# Reshaping a nanobody against a RelE/ParE family toxin

The target is a type II toxin-antitoxin system RelE/ParE family toxin from Pseudomonadota.

Target sequence: MPSVIVTQSARADLVRLREFLLEHSTQAANRFGRTLADVLDALAVNPRLGRPVESVVGLHRLVIPFGAAGYVLHYRYITDADGLFVLTIRHSREQGD

Starting nanobody, numbered sequentially: EVQLVESGGGLVQAGGSLRLSCAASGFTISNENTYWYRQAPGKEREWVAAIIGKRLIYYADSVKGRFTISRDNSKNTVYLQMNSLKPEDTAVYYCNVHVRRSPYISYDYWGQGTQVTVSS

This is the structural model for those sequences.
Amino acid sequence: MPSVIVTQSARADLVRLREFLLEHSTQAANRFGRTLADVLDALAVNPRLGRPVESVVGLHRLVIPFGAAGYVLHYRYITDADGLFVLTIRHSREQGD
Amino acid sequence: EVQLVESGGGLVQAGGSLRLSCAASGFTISNENTYWYRQAPGKEREWVAAIIGKRLIYYADSVKGRFTISRDNSKNTVYLQMNSLKPEDTAVYYCNVHVRRSPYISYDYWGQGTQVTVSS
Repeated sequence: MPSVIVTQSARADLVRLREFLLEHSTQAANRFGRTLADVLDALAVNPRLGRPVESVVGLHRLVIPFGAAGYVLHYRYITDADGLFVLTIRHSREQGD
Repeated sequence: EVQLVESGGGLVQAGGSLRLSCAASGFTISNENTYWYRQAPGKEREWVAAIIGKRLIYYADSVKGRFTISRDNSKNTVYLQMNSLKPEDTAVYYCNVHVRRSPYISYDYWGQGTQVTVSS
């Protein structure tokens, strides 16, 4: 079972996203936290849950529906290192590609 | 004691349908990350479908549009509805549930599997 590492960049994304949700609804922010915890736990169990991004070896993209929109999580799964690195988490309208 | 028991497998003609069940006992399955896997003879076990947390649902590309995962919390049971079955769907199907008790303690439960055989 791989180690799931949330990179500095992804941690910054999480803070920003949670702060945005708190400005609108404490309940939404709490639900986001629980949803993300469940997703990270799922990635530890099933690193291939996200779709491969063919242009970069090991890069995967996972869509997380949430309310009327959702989030896109990008991670890299390195089988040789037994490691999974969460790189970014973006709202579906942020277009980071 | 925690148990997962799969049922509903069998022999079916190509194009047919089957509904698999995974009944949980010894813990409450609602909100737990739950997966279906399958393993064909001579092949590695592969992931098929998942319910993550309360309602996030994901499918492997090979089954998307044909299989539907669902959960009935009142029966403590997860289902896999398999439609438009193909011979390449022939495998033993396994239910898997990952239960987190704390940040430091989690458990991974597996059923014994149910055979699905799709004939042409």

All structures and binding effects here come from computation, not measurement.

## CDR1 and CDR2 along the helix and strand

Q: The first mutant has N to W at position 33, Y to T at 35 and G to R at 53. In the reference, our starting nanobody, N33 hydrogen-bonds to target D38's backbone, Y35 rests on target V45, and G53 grazes D38. Is attachment predicted to improve?

A: No, it attaches far less well. W33 meets target D41 and V45, and R53 forms a salt bridge with D38. That apparently cannot offset losing N33's hydrogen bond and position 35's contact.

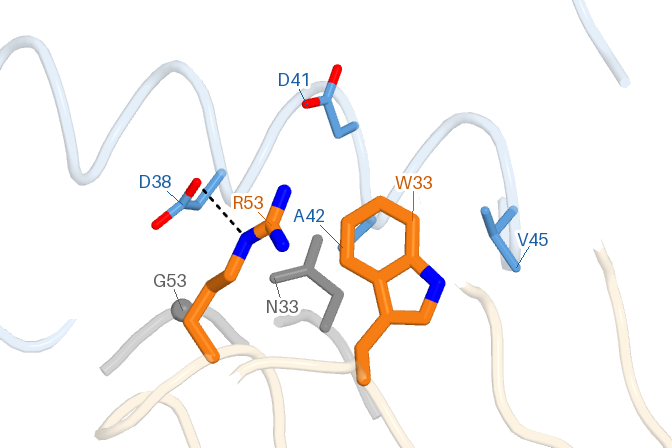
N to W at 33 and G to R at 53 near target D38, D41 and V45, with old side chains gray, new ones orange and target residues blue. The close-ups each come from a single predicted structure, whose polar contacts are dashed; the text counts only contacts that most of the models share.

Q: Next come Y to I at position 35, L to S at 56 and Y to R at 58. Y35 touches target V45, and L56 target I64 and P65. Y58 lies against target L49 and L62 and hydrogen-bonds to V63's backbone. Is this a stronger predicted binder than the reference?

A: No, far weaker, with no reliable placement on the target. Small polar and charged side chains probably suit this greasy patch poorly.

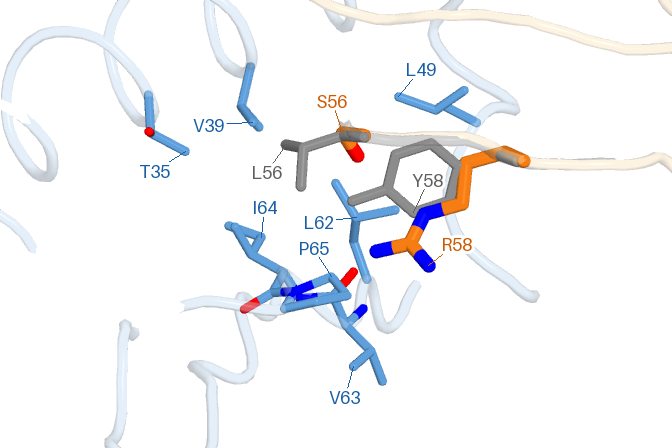
Y to R at 58 and L to S at 56, overlaid on the reference pose near target L49, L62, I64 and P65.

Q: Is predicted binding preserved with Y to S at position 35, L to G at 56 and R to V at 100? The originals contact target V45, I64 and P65, and D41 (by salt bridge), respectively.

A: No, it is greatly reduced, and the binder's position is uncertain. Shrinking both 35 and 56 plausibly removes too much hydrophobic surface.

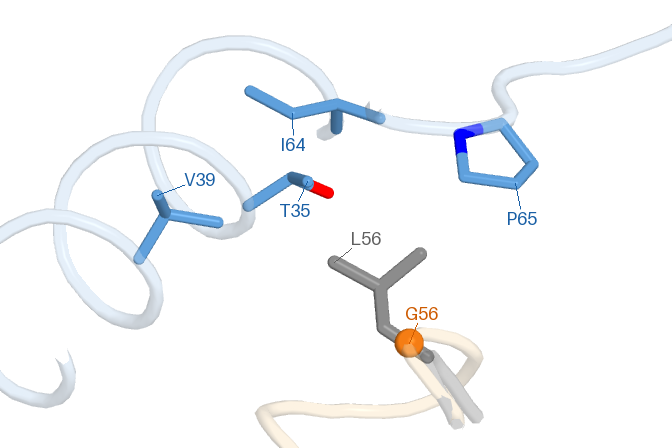
L to G at 56, overlaid on the reference pose near target I64 and P65.

Q: Y35 touches target V45, and Y58 holds target L49, L62 and V63. Are Y to V at position 35 and Y to W at 58 bad news for predicted binding?

A: Yes, binding suffers. W58 keeps the tyrosine's contacts, but V35 only brushes target N46, and binder N33 loses its hydrogen bond. The shorter side chain at 35 is the likelier cause.

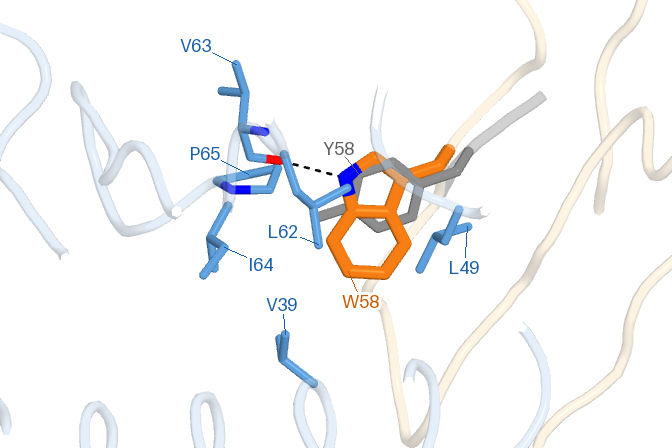
Y to W at 58 beside target L49, L62 and V63.

Q: Take N to Y at position 33 and Y to M at 58, whose originals hydrogen-bond to the target backbone at D38 and V63. Is the prediction stronger, weaker or unchanged?

A: Much weaker, and no dependable complex emerges. Crowding at 33 may contribute, but the replacements cannot be separated.

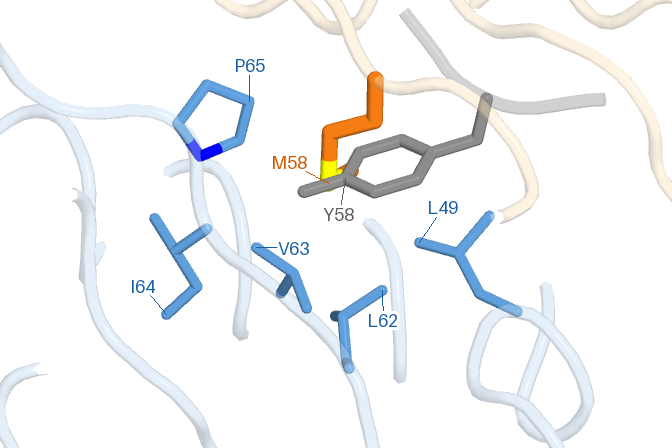
Y to M at 58 near target L49, L62 and V63.

## CDR3 and the acidic side of the helix

Q: I29 has no stable target contact, while H98 hydrogen-bonds to target D41 and touches V45. With I to V at position 29 and H to R at 98, is attachment predicted to improve?

A: Yes, it attaches better, and this mutant becomes the reference. R98 forms a salt bridge with target D41 and lies against M1 and V45, while binder R100 switches its salt bridge to D38. V29 stays out of contact, so arginine's reach and charge probably explain the gain.

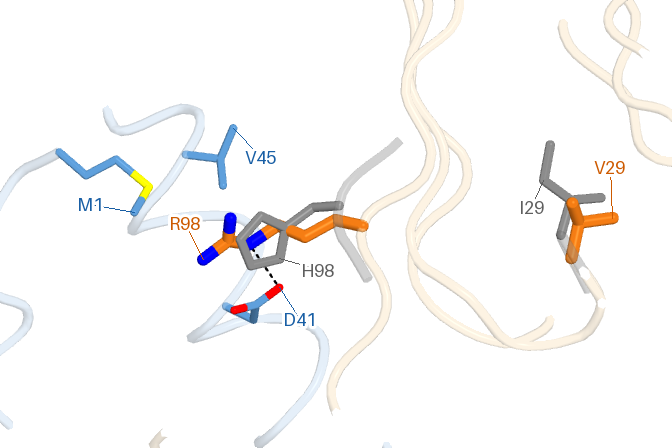
H to R at 98 and I to V at 29, with target M1, D41 and V45.

Q: R100 now touches target A37 and pairs with D38, and S106 hydrogen-bonds to target D41. Do R to I at position 100 and S to H at 106 make a stronger predicted binder?

A: No, an equivalent one, so the reference stays. I100 leans on target D41, which H106 only skims. The lost salt bridge and hydrogen bond seem dispensable.

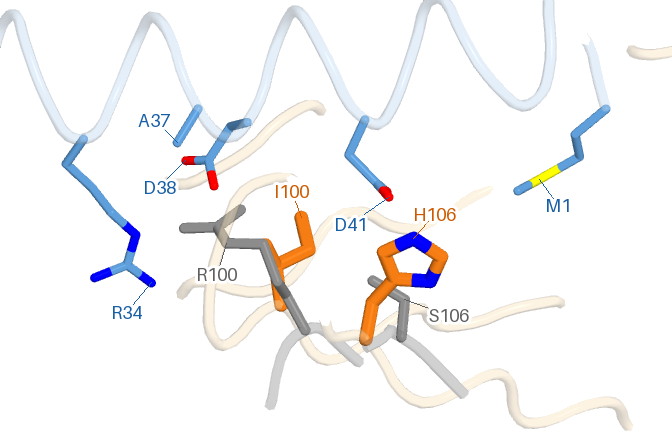
R to I at 100 and S to H at 106 near target A37, D38 and D41.

## The hydrophobic patch and the CDR2 loop

Q: Y35 currently touches target A42 and N46, and L56 target I64 and P65. Does predicted binding survive Y to T at position 35 and L to Y at 56?

A: No, it drops sharply, leaving no trustworthy pose. Position 35 again loses its ring, and tyrosine may be too bulky at 56.

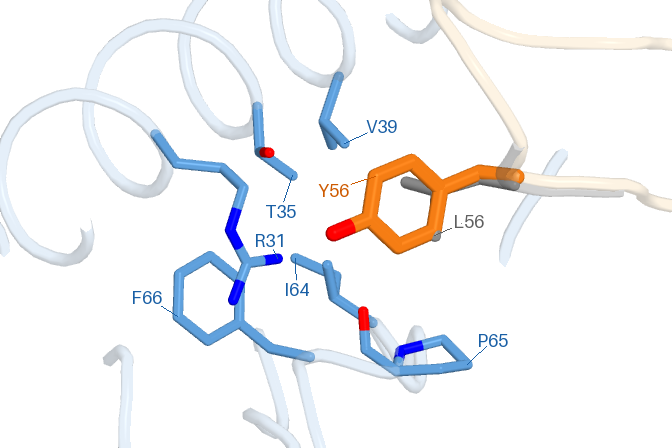
L to Y at 56, overlaid on the reference pose near target I64 and P65.

Q: Do Y to V at position 35 and Y to R at 58 spell trouble for predicted binding? These tyrosines cover target A42 and N46, and L49, L62 and V63, respectively.

A: Yes, binding suffers badly, and the binder cannot be placed reliably. V35 cost less when paired with W58, which suggests that a charge beside the target's leucines adds to the damage.

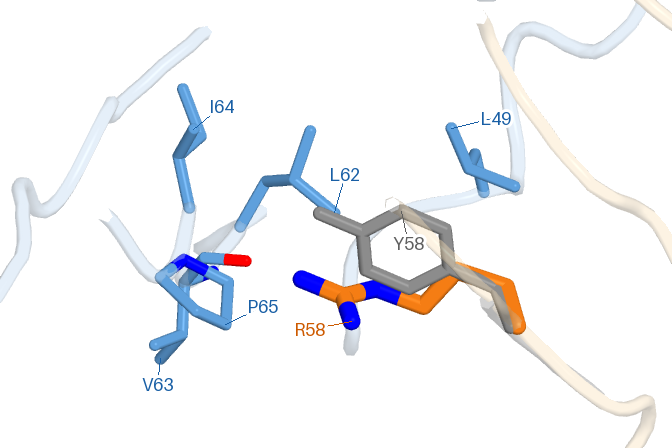
Y to R at 58, overlaid on the reference pose near target L49, L62 and V63.

Q: Y58 contacts target L49, L62 and V63, and S106 hydrogen-bonds to target D41. Where do Y to I at position 58 and S to A at 106 fall: predicted stronger, weaker or unchanged?

A: Stronger, making this the new reference. I58 keeps only target L49, and A106 hardly reaches D41. These thinner contacts do not explain the gain, but Y58's hydrogen bond appears not to be essential.

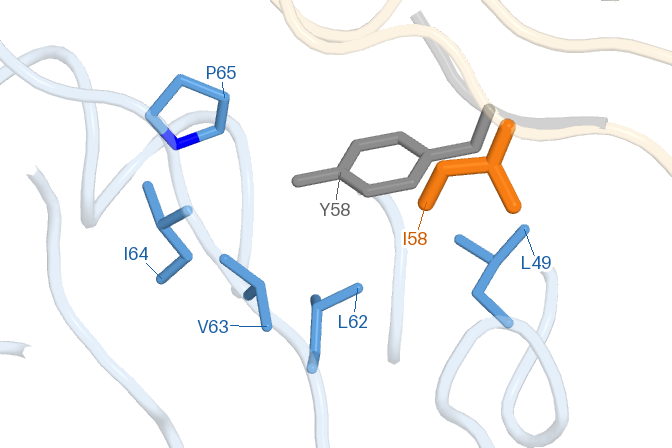
Y to I at 58 near target L49, L62 and V63.

Q: K54 makes no steady contact, L56 touches target P65, and I58 target L49. After K to P at position 54, L to I at 56 and I to Y at 58, is attachment expected to improve?

A: Yes, it attaches better, and all three replacements enter the reference. Y58 regains target L62 and the hydrogen bond to V63, I56 keeps P65, and P54 grazes D38. Binder D61 recovers an earlier salt bridge with target R51, while R100 loses its own with D38. Proline may stiffen the loop, though no replacement can be credited alone.

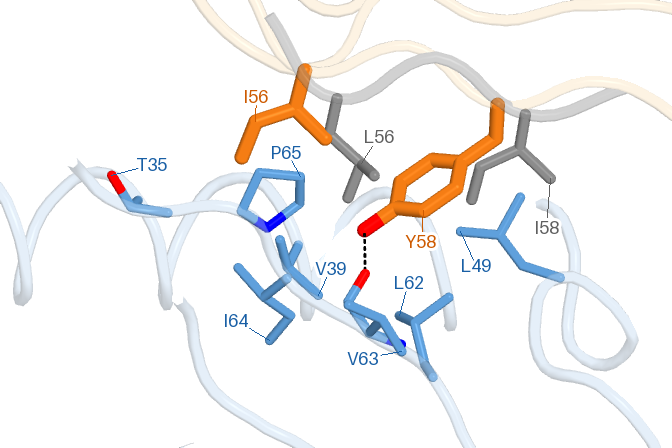
I to Y at 58 and L to I at 56 near target L49, L62, V63 and P65.

Q: Binder N31 and A106 have no steady contacts, and I56 touches target P65. Do N to G at position 31, I to L at 56 and A to S at 106 beat the reference in predicted binding?

A: No, this mutant is weaker. G31 stays out of contact, L56 keeps target P65, S106 brushes D41, and binder R100 regains its salt bridge with D38. Nothing in these contacts accounts for the decline.

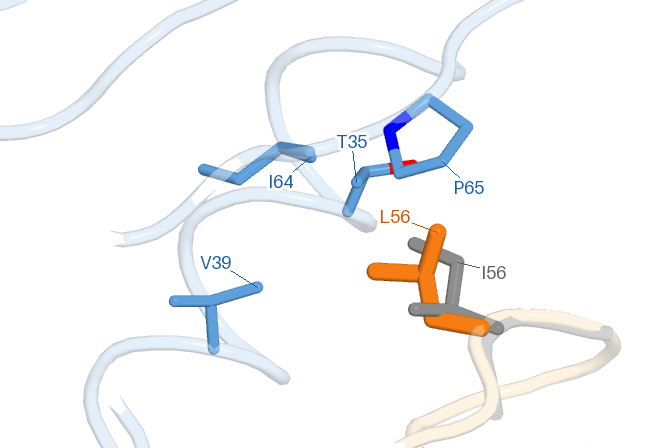
I to L at 56 near target I64 and P65.

Q: N33 hydrogen-bonds to target D38's backbone, while R55 has no lasting contact. Is predicted binding preserved with N to L at position 33 and R to E at 55?

A: No, it is greatly reduced. L33 touches target A42 and V45 but cannot make the hydrogen bond, and binder Y35, I52 and I56 each lose contact area. E55 makes no contact, though its charge may be unwelcome near an acidic helix.

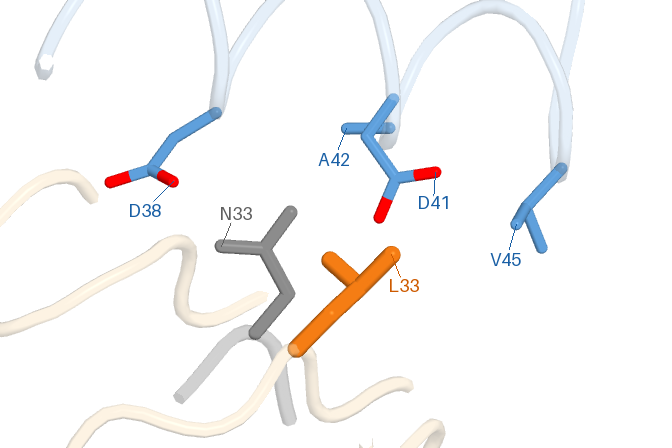
N to L at 33 near target D38, A42 and V45.

Q: R55 is out of steady contact, and I56 rests on target P65. Are R to G at position 55 and I to L at 56 bad news for predicted binding?

A: Yes, binding suffers heavily, although the contacts are unchanged and offer no explanation. Both mutants lacking R55 fare poorly, hinting at an indirect role in charge or loop shape.

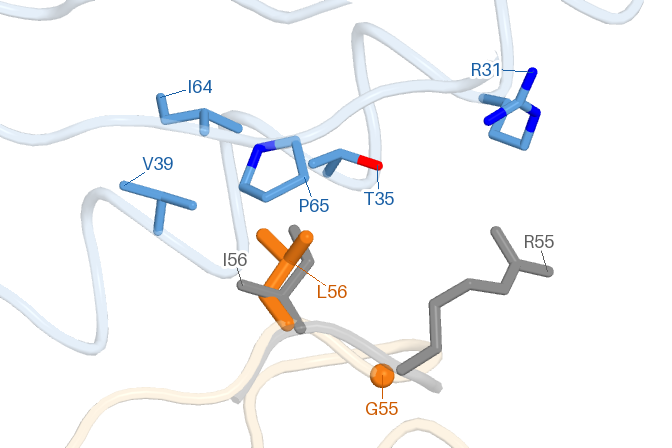
I to L at 56 and R to G at 55, with target T35, V39 and P65.

## Across the helix face

Q: I56 touches target P65, and R98 spans target M1, V45 and D41, its salt-bridge partner. With I to L at position 56 and R to H at 98, is the prediction stronger, weaker or unchanged?

A: Much weaker. L56 keeps target P65. H98 retains V45 and hydrogen-bonds to D41, but loses M1 and the salt bridge. This supports arginine's value at 98, though L56 may share the cost.

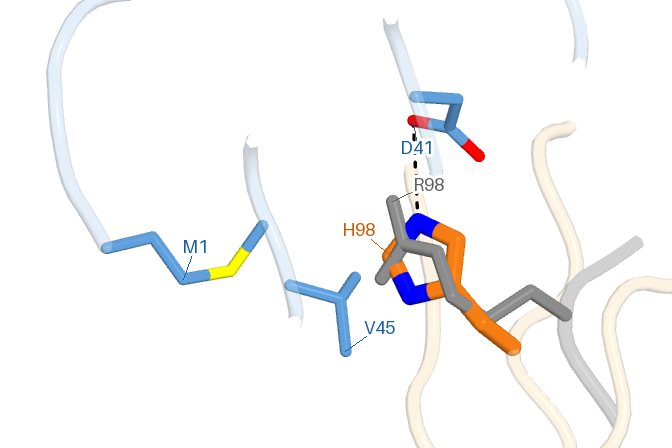
R to H at 98 beside target M1, D41 and V45.

Q: Y35 touches target A42 and V45, I56 target P65, and R100 target D41. Do Y to W at position 35, I to L at 56 and R to G at 100 improve predicted attachment?

A: No, it is about as before, and the reference stays. W35 reaches target A42, N46 and L49, L56 touches I64 and P65, and G100 loses contact. Binder N33 adds a hydrogen bond to target D41. A large aromatic seems acceptable at 35, and L56 is not always accompanied by a loss.

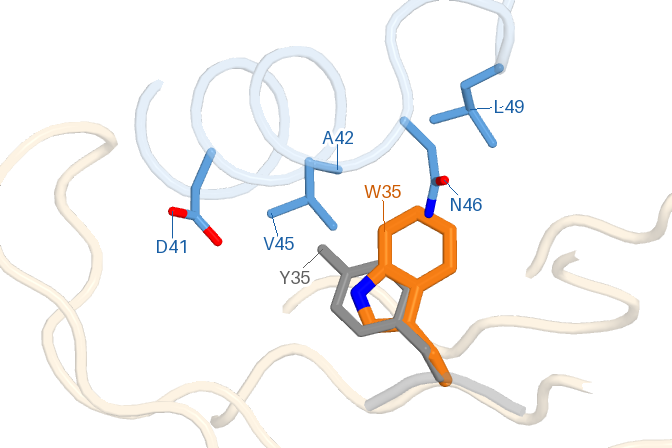
Y to W at 35 near target A42, V45, N46 and L49.

Q: I52 sits against target D38, V39 and A42, and P54 skims D38. Do I to T at position 52 and P to F at 54 give a stronger predicted binder?

A: No, a far weaker one. F54 finds target R31 and R34, but T52 keeps only D38, and binder D61 loses its salt bridge. Threonine is probably too small and polar to cover target V39 and A42.

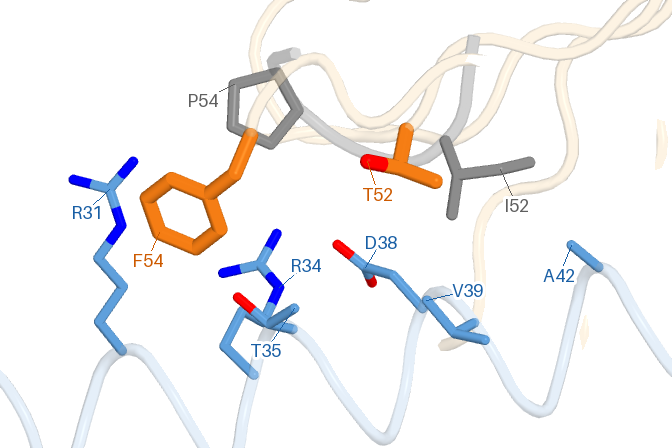
I to T at 52 and P to F at 54 near target R31, R34, D38, V39 and A42.

Q: G53 grazes target D38, Y58 holds target L49, L62 and V63, and R98 pairs with target D41. Is predicted binding preserved with G to E at position 53, Y to Q at 58 and R to S at 98?

A: No, it falls steeply, with no credible pose. Plausible causes are an acid next to target D38, a polar group on the leucine patch and the loss of R98's charge.

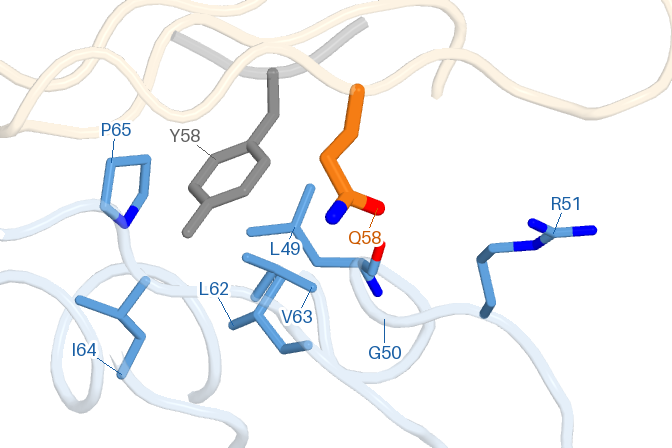
Y to Q at 58 near target L49, L62 and V63.

Q: N33 hydrogen-bonds to target D38, I52 covers D38, V39 and A42, and R100 touches D41. Do N to S at position 33, I to Q at 52 and R to L at 100 hurt predicted binding?

A: Yes, severely, and the binding mode is unresolved. Other mutants tolerate losing R100, so the replacements at 33 and 52 are the likelier causes.

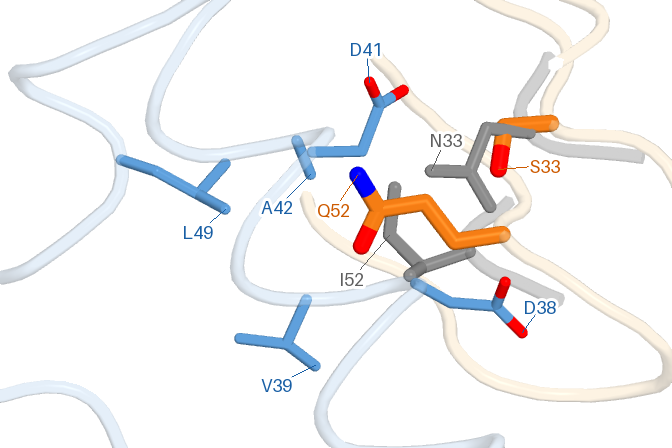
I to Q at 52 and N to S at 33, overlaid on the reference pose near target D38, V39 and A42.

## What this target wants

The best design carries I to V at position 29, K to P at 54, L to I at 56, H to R at 98 and S to A at 106. It has a confidently modelled interface and is predicted to bind far better than the start.

Final sequence: EVQLVESGGGLVQAGGSLRLSCAASGFTVSNENTYWYRQAPGKEREWVAAIIGPRIIYYADSVKGRFTISRDNSKNTVYLQMNSLKPEDTAVYYCNVRVRRSPYIAYDYWGQGTQVTVSS

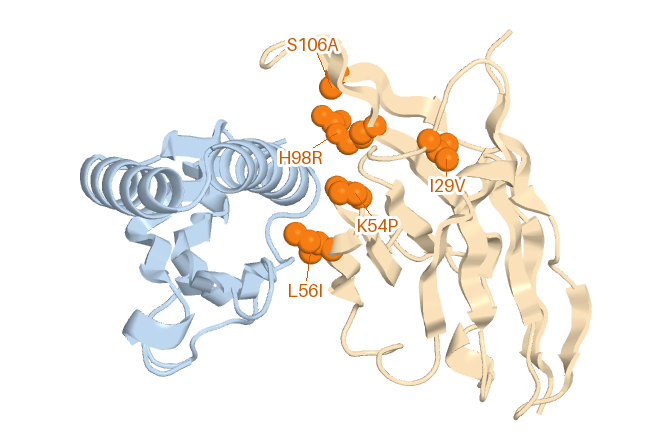
The final complex, with the target pale blue, the binder pale orange and side chains that differ from the start as orange spheres.

Along the target's helix, the predictions favor arginine at binder position 98 to pair with D41, asparagine at 33 for D38's backbone, a large aromatic at 35 over A42, and isoleucine at 52 against V39 and A42.

On the neighboring patch, they favor a branched aliphatic side chain at 56, preferably isoleucine, against target P65. Position 58 suits tyrosine, which meets target L49, L62 and V63, although isoleucine also serves. Framework W47 and D61, never replaced, add contacts with target N46, L49 and R51. Position 100 looks forgiving.

Since replacements always come in groups, individual roles remain inferences. With that caveat, the predictions argue against small side chains at 35 or 56, polar ones at 52, arginine or glutamine at 58, and giving up N33, R55 or R98.